# Single-residue swaps in a three-helix minibinder against a *Streptomyces* secreted protein

## The starting design

The target was a secreted protein from *Streptomyces*, possibly one domain of a longer chain. The binder was a 75-residue minibinder built from three helices. Neither the structures nor the outcomes below were measured: every statement about binding comes from a structure-prediction model, not from a laboratory test.

Target sequence: MIDGFRRVVRRLAASVTASALACGAAAVAPAASAAETAECQVRPAEQHRDWTGMDFTGDLWCELQPGFVRIQSRSTSPVVGRMLYSPSWFVCWKRGSDYLGSDVWYYTQGDQVLTRPVTKAWGYMPAVAVKAPAPEATGLAKCPWS

Starting binder sequence: MSEEERRKKGEIAFDYFAKETQKRVKEFLKKEGVSEKDANSFIKFLLSEYLDSDEVPSKEEIKEVYKKFLELKKR

Backbone model:
């Protein structure tokens, strides 16, 4: 049904960003503004068009763990491609299934098509594979269909 | 049937599903006067509802999902 939109996750900041992530290294460790680190940058002028013909202006350029790109934002959905190179870009984010502690998924195009070639490897990677801060802090747009 | 043949049949079935779904949605939305950009957003939304199905949604199913899409966009 439509319950997949679960607007519920918006206000769990206390559980995710608790003191566990806020190290005490005042001058060195927490200095990284996630959006401006060498590992992750918003690029507002980049243009992409996915397999359905939808245009995206802007992306998030981040280091990542190579891995699978899935057709839906769920860890059980079919794999359509493989991300081979890091860093790479992500055009939007949305909520999906929980995977290793996060329900955030990033929309992108894999480097290699594995199945369903009409998708041209466009799909989702789980947040744990993307070396980015919380998506709200990056400035990356939420996917329009979400 | 070999694994390779099964895989190719699955890819052909998904290709037909994806193309036919987009065609039906665009025809429906053209009658509704929806811009192409907004139509593509709805297509993505609809495909997320039917991605695990090999059955192309009927015109009635498309209409019903479109009403839900509009309600969600208002929020």

In the modelled complex, the first two helices of the binder and the loop after the second lay against the target. On helix 1, Glu11 rested on the target's Pro117, Phe14 covered Arg116, Val118 and Thr119, and Ala18 sat against Trp51. On helix 2, Lys44 formed a salt bridge with the target's Asp50, a hydrogen bond to Tyr107, and contacts with Met54 and Trp145. Phe45 also touched Trp145, Leu47 met Trp51, and the backbone of Ser48 hydrogen-bonded to Gln72. In the loop, Leu51 lay on Ile71 and Gln72, while Asp52 formed a salt bridge with Arg74.

Each mutant was compared with the best design up to that point, called the template.

## 1. Asp15→Asn

This swap on helix 1 removed a negative charge and kept nearly the same size. The mutant was predicted to bind about as well as the template, which was retained. Asp15 had made only marginal contact with the target's Val118, and Asn15 did the same. The charge probably mattered little because nothing on the target engaged it.

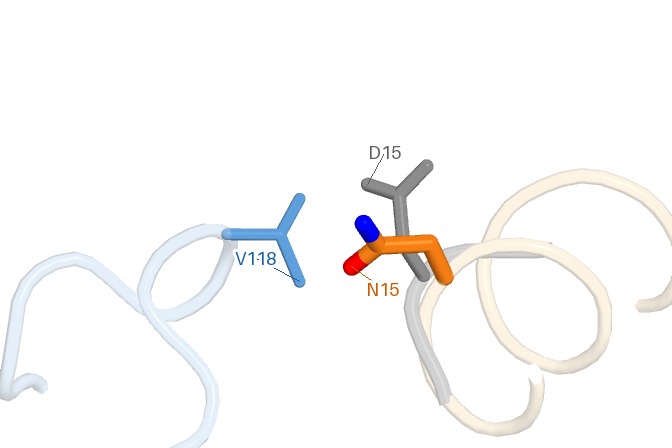
Close-up of Asp15→Asn near the target's Val118, with the old side chain in gray, the new one in orange and the target in blue. The close-ups each come from a single predicted structure, whose polar contacts are dashed; some don't hold up in repeat predictions, and the text doesn't count them.

## 2. Leu72→Phe

Here a larger, aromatic side chain replaced leucine on helix 3. The mutant came out behind in the prediction, and the template stood. Leu72 had no lasting contact with the target, and the model found no dependable placement for the Phe72 mutant. The contacts therefore do not explain the result.

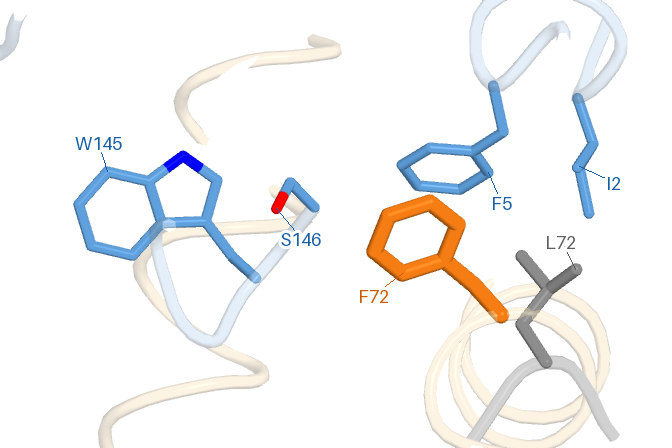
Close-up of Leu72→Phe, laid onto the earlier design's pose, with the target's Ile2, Phe5, Trp145 and Ser146.

## 3. Lys44→Leu

This swap put an uncharged, oily side chain in the middle of helix 2's contact surface. It underperformed in silico, so the template did not change. Lys44 had paired with the target's Asp50, hydrogen-bonded to Tyr107 and lain against Met54 and Trp145. With Leu44, the binder's position could no longer be predicted reliably. A likely reason is that leucine can neither balance the charge of Asp50 nor form a hydrogen bond through its side chain.

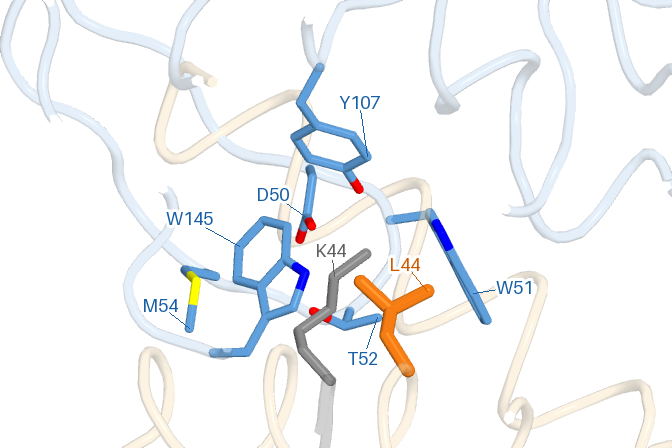
Close-up of Lys44→Leu, laid onto the earlier design's pose, with the target's Asp50, Trp51, Thr52, Met54, Tyr107 and Trp145.

## 4. Leu47→Lys

On helix 2, a positively charged chain took the place of an oily one. The mutant was predicted to bind worse than the template, which was kept. Leu47 had rested against the target's Trp51, and the model gave no trustworthy pose once lysine stood there. Lysine's charge was probably a poor match for a spot that had relied on nonpolar contact with a tryptophan.

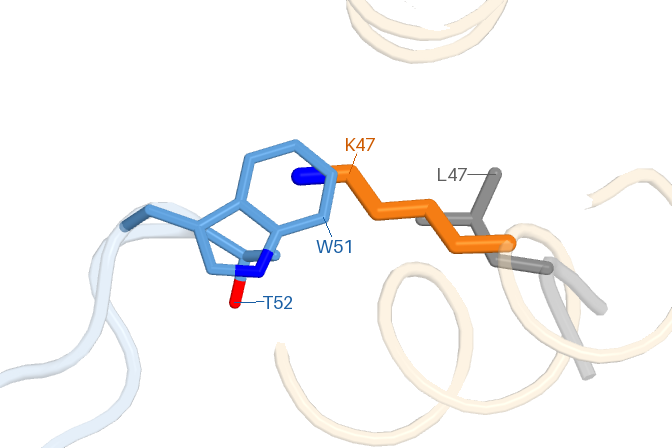
Close-up of Leu47→Lys, laid onto the earlier design's pose, with the target's Trp51 and Thr52.

## 5. Phe45→Ile

This helix 2 swap exchanged an aromatic ring for a smaller, branched side chain. It came out behind the template in the prediction and was not carried forward. Phe45 had touched the target's Trp145, whereas the Ile45 mutant had no well-defined pose. The loss of aromatic surface may have contributed, though this was a single contact at the edge of the site.

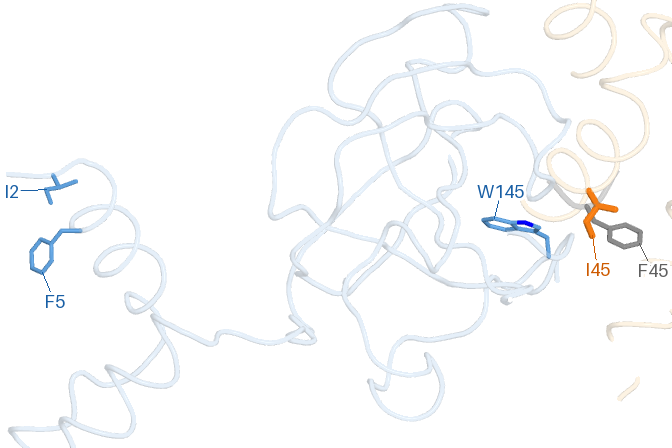
Close-up of Phe45→Ile with the target's Ile2, Phe5 and Trp145.

## 6. Asp52→Tyr

In the loop after helix 2, a bulky aromatic residue replaced an acidic one. In silico, the mutant underperformed the template, which remained in place. Asp52 had formed a salt bridge with the target's Arg74, and the Tyr52 mutant could not be placed with any certainty. Tyrosine is neutral at ordinary pH, so the lost charge pairing is a plausible cause.

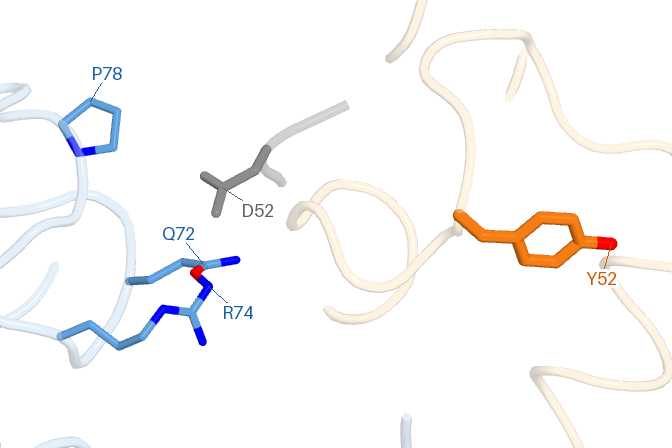
Close-up of Asp52→Tyr, laid onto the earlier design's pose, with the target's Gln72, Arg74 and Pro78.

## 7. Glu11→Asp

This swap on helix 1 kept the negative charge and shortened the side chain. The mutant outperformed the template in silico and became the new template. Glu11 had only rested on the target's Pro117. Asp11 kept that contact and added a side-chain hydrogen bond to the backbone of Arg116. Elsewhere, Ser48 gained a hydrogen bond to Tyr124, while Phe45 lost its contact with Trp145. The shorter acid may simply have fitted this spot better.

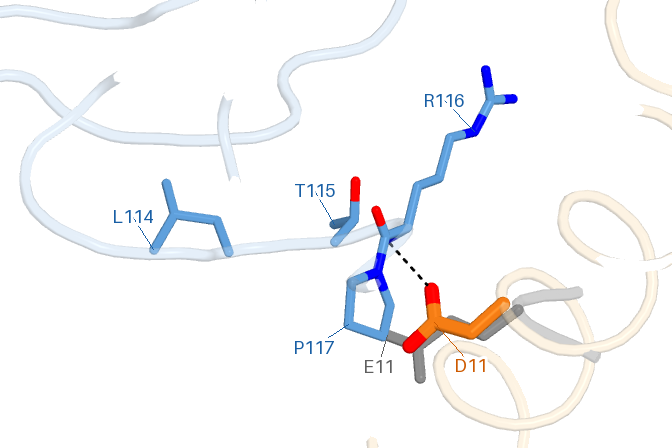
Close-up of Glu11→Asp with the target's Leu114, Thr115, Arg116 and Pro117.

## 8. Phe14→Arg

At the centre of helix 1's contact surface, a long, positively charged chain replaced an aromatic one. The mutant was predicted to bind far worse, and the template was unchanged. Phe14 had spread across five target residues: Trp51, Ile71, Arg116, Val118 and Thr119. No reliable pose emerged with Arg14. Putting a positive charge in a largely nonpolar spot, close to the target's own Arg116, was probably unfavorable.

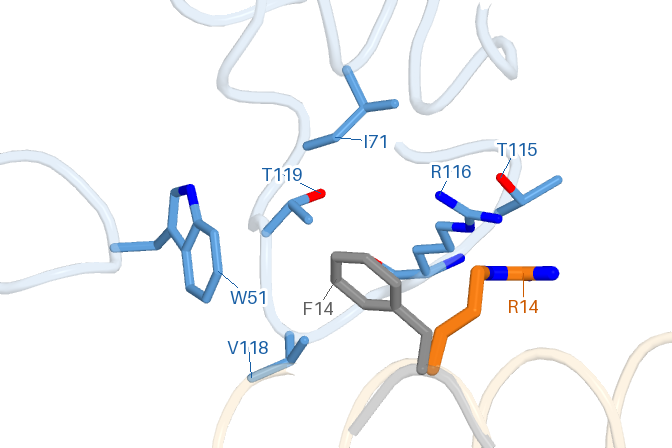
Close-up of Phe14→Arg, laid onto the earlier design's pose, with the target's Trp51, Ile71, Thr115, Arg116, Val118 and Thr119.

## 9. Glu49→Val

This swap removed an acidic side chain from the end of helix 2 and left a small, nonpolar one. It fell far behind the template in the prediction and was dropped. Glu49 had formed a salt bridge with the target's Lys94, and the Val49 mutant had no convincing pose. Valine carries no charge to offer that lysine, which probably accounts for at least part of the drop.

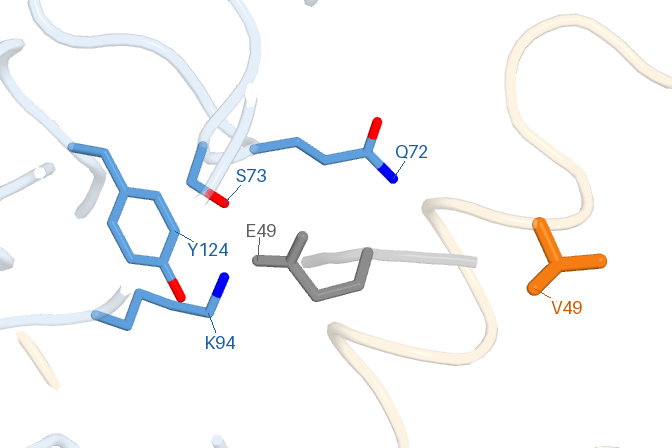
Close-up of Glu49→Val, laid onto the earlier design's pose, with the target's Gln72, Ser73, Lys94 and Tyr124.

## 10. Ser48→Asp

Next to Glu49 on helix 2, a small polar residue became an acidic one. The mutant came out far ahead in the prediction and replaced the template. Ser48 had touched and hydrogen-bonded to the target's Tyr124. Asp48 instead formed a salt bridge with Lys94, and its side chain hydrogen-bonded to both the side chain and the backbone of Ser73. Its own backbone also hydrogen-bonded to Gln72. The added negative charge probably suited the positive Lys94.

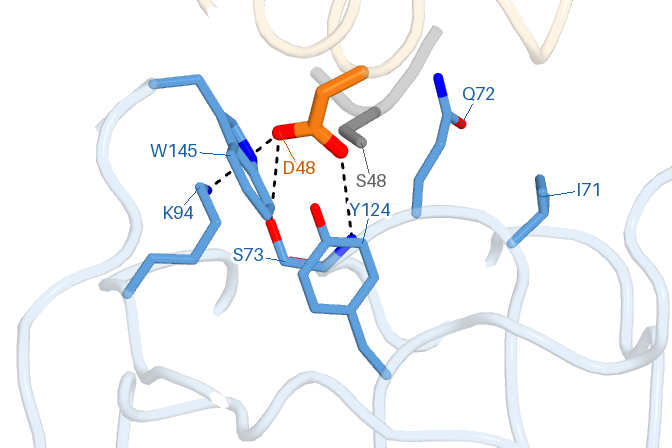
Close-up of Ser48→Asp with the target's Ile71, Gln72, Ser73, Lys94, Tyr124 and Trp145.

## 11. Asn40→His

This swap placed a larger, ring-bearing side chain near the start of helix 2's contact surface. The mutant was predicted to bind far worse, so the template was kept. Asn40 had made only slight contact with the target's Gly53 and Met54. His40 touched both more fully, along with Thr52, and hydrogen-bonded to Thr52's side chain and backbone. However, the whole binder shifted. Asp48 and Glu49 gained links to Arg74, while Arg7 lost Thr115 and Asp11 lost both Arg116 and Pro117. The local gains may not have made up for the contacts lost along helix 1.

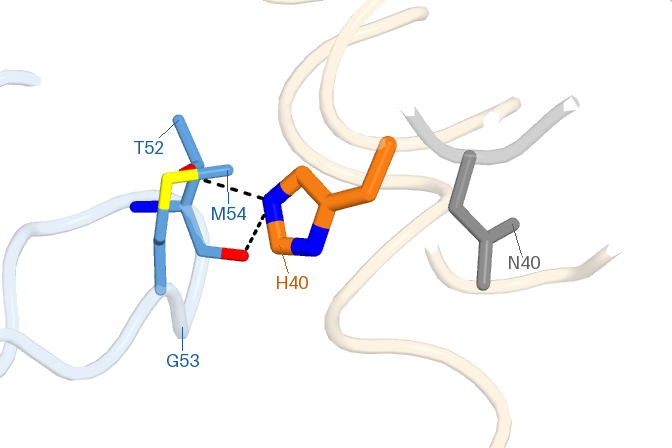
Close-up of Asn40→His, with the old binder laid onto the new pose, and the target's Thr52, Gly53 and Met54.

## 12. Lys44→His

Position 44 was changed again, this time from lysine to a shorter side chain with an aromatic ring. The mutant outperformed the template in silico and took its place. Lys44 had formed a salt bridge with the target's Asp50, a hydrogen bond to Tyr107, and contacts with Thr52, Tyr107 and Trp145. His44 kept those three contacts and exchanged the polar links for hydrogen bonds to Asp50 and Thr52. Histidine may suit the site because it is both polar and aromatic, a combination that leucine lacked.

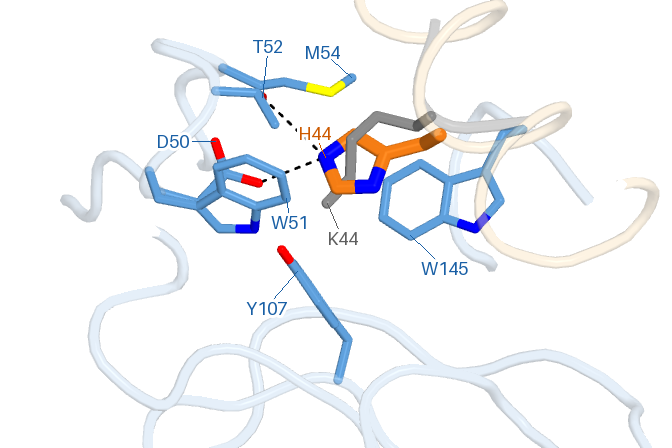
Close-up of Lys44→His with the target's Asp50, Trp51, Thr52, Met54, Tyr107 and Trp145.

## 13. Asp11→Gly

This swap stripped the side chain from position 11 on helix 1. The mutant came out far behind in the prediction, and the template stayed as it was. Asp11 had touched the target's Thr115 and Pro117 and hydrogen-bonded to the backbone of Arg116. Gly11 kept no lasting contact, although Asp15 gained one with Val118. With no side chain, glycine had nothing with which to replace those interactions.

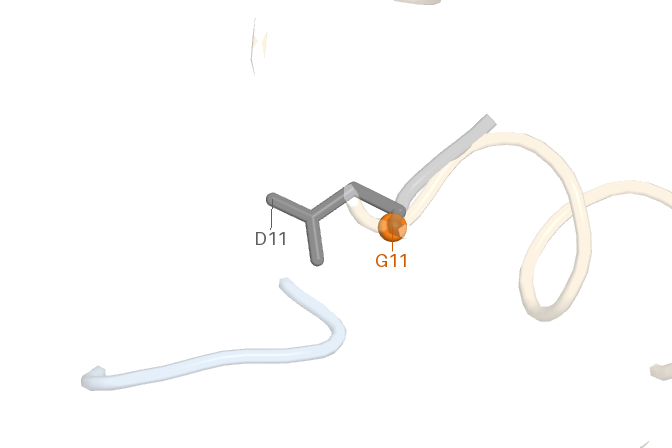
Close-up of Asp11→Gly, with the old binder laid onto the new pose and no target residue close enough to be drawn.

## 14. Glu49→Phe

Position 49 was also revisited, with a large aromatic side chain replacing the acid. The mutant underperformed in silico and was set aside. Glu49 had paired with the target's Lys94, and its backbone had hydrogen-bonded to Arg74. Phe49 held on to neither partner. Nearby, Asp48 lost both side-chain hydrogen bonds to Ser73, and the backbone of Leu47 lost its link to Gln72. New contacts from Asn40 to Gly53 and from Leu51 to Ile71 did not offset this. As with valine, the missing negative charge is a likely cause.

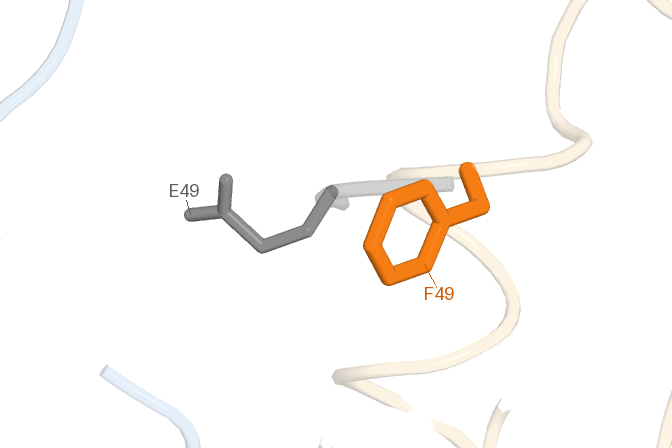
Close-up of Glu49→Phe, with the old binder laid onto the new pose and no target residue close enough to be drawn.

## 15. Ala18→Leu

On helix 1, a larger oily side chain replaced a very small one. The mutant was predicted to bind worse than the template, which was retained. Both Ala18 and Leu18 rested on the target's Trp51, so the direct contact survived. Leu72 gained a contact with Ser146, but Asp11 lost Thr115 and the backbone of Leu51 lost its hydrogen bond to Gln72. The extra bulk may have disturbed the fit between helix 1 and the target.

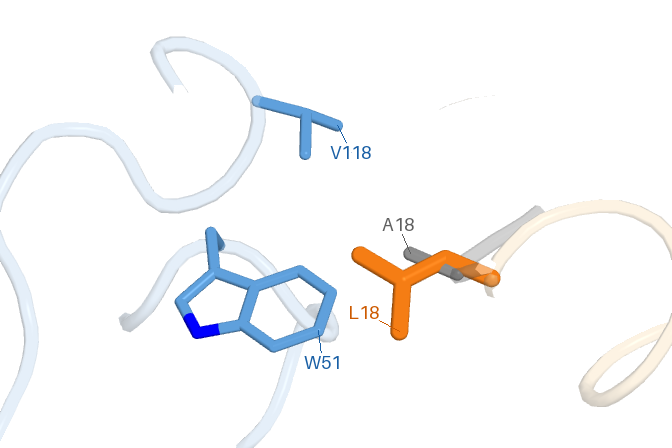
Close-up of Ala18→Leu with the target's Trp51 and Val118.

## 16. Leu51→Met

This loop swap exchanged one oily side chain for another that is longer and more flexible. The mutant was predicted to be on a par with the template, which stayed in use. The backbone of residue 51 hydrogen-bonded to the target's Gln72 in both designs, and Met51 also touched that residue with its side chain. Two nonpolar chains of similar size would be expected to behave alike here.

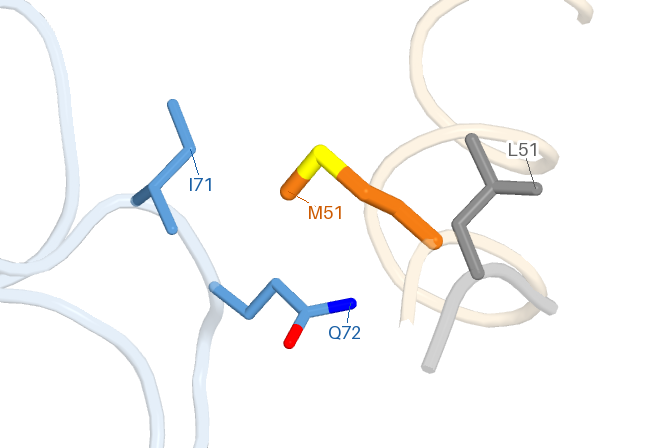
Close-up of Leu51→Met with the target's Ile71 and Gln72.

## 17. Glu49→Arg

A third change at position 49 reversed its charge from negative to positive. The mutant came out behind in the prediction, leaving the template in place. The salt bridge from Glu49 to the target's Lys94 and the backbone hydrogen bond to Arg74 both disappeared, and Arg49 found no lasting partner. Asp48 lost its side-chain bonds to Ser73, and Phe14 lost Ile71. Phe45 regained Trp145, without rescuing the result. A positive charge facing a positively charged patch was probably repelled.

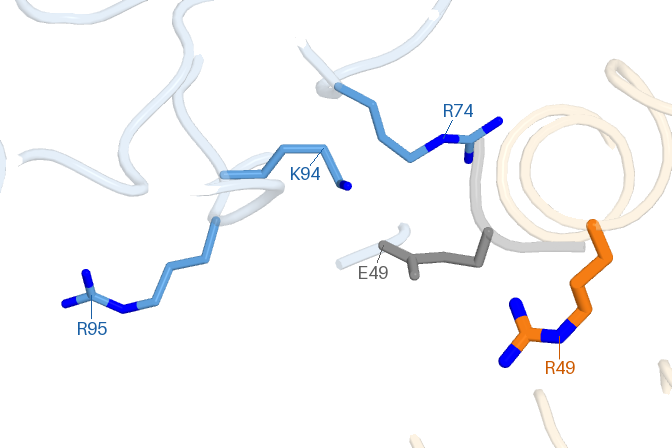
Close-up of Glu49→Arg with the target's Arg74, Lys94 and Arg95.

## 18. Arg7→Lys

Near the start of helix 1, one positively charged residue replaced another. The mutant was predicted to bind about as well as the template, which was not replaced. Arg7 had rested on the target's Thr115. Lys7 did so too, and its side chain added a hydrogen bond to the backbone of Leu114. That extra bond brought no predicted gain, and the contacts do not show why.

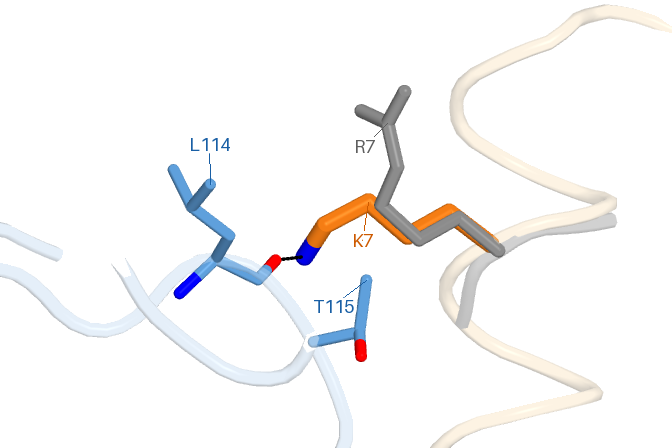
Close-up of Arg7→Lys with the target's Leu114 and Thr115.

## The best design

The best design combined Glu11→Asp, Ser48→Asp and Lys44→His. It was predicted to bind far better than the starting design, with a confidently placed interface.

Final binder sequence: MSEEERRKKGDIAFDYFAKETQKRVKEFLKKEGVSEKDANSFIHFLLDEYLDSDEVPSKEEIKEVYKKFLELKKR

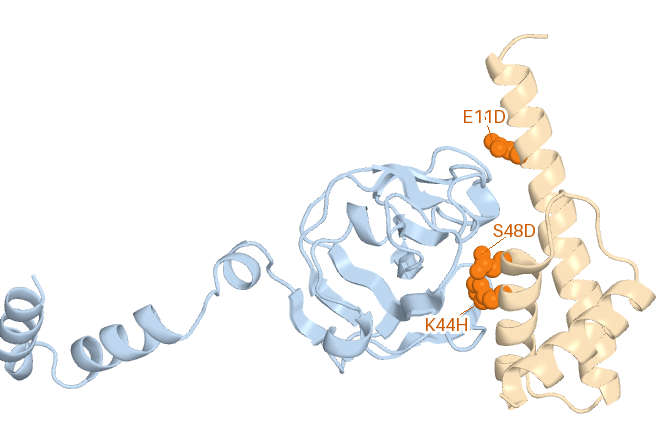
The whole final complex, with the target in pale blue, the binder in pale orange and the side chains that differ from the start shown as orange spheres.

## What this target wants from a binder

The predictions favor a binder that combines acidic side chains with a nonpolar core. Two neighboring acids on helix 2, Asp48 and Glu49, both met the target's Lys94. Gaining the first brought a large predicted improvement, while valine, phenylalanine and arginine all failed to replace the second. In the loop, the predictions also favored keeping Asp52 opposite Arg74, although only tyrosine was tried there.

On helix 1, position 11 favored a short acid that reached the backbone of Arg116 beside Pro117: aspartate was preferred to glutamate, and glycine was far worse. Phe14 supplied broad nonpolar contact, and arginine was a poor substitute. Around the target's Trp51, the predictions favored a small residue at position 18 and an oily one at position 47.

Position 44 called for a side chain that could hydrogen-bond near Asp50 while lying against Tyr107 and Trp145. Histidine was favored over lysine, and lysine over leucine. Phenylalanine was preferred to isoleucine at position 45, but its contact with Trp145 came and went without tracking the outcome, so that lesson is weaker. The penalty for phenylalanine at position 72 remains unexplained.

Positions 7, 15 and 51 tolerated the conservative swaps tried there. The main things to avoid are positive or uncharged side chains opposite Lys94, charged chains in the nonpolar contacts, and swaps that gain local contacts by shifting the whole binder, as histidine at position 40 appeared to do.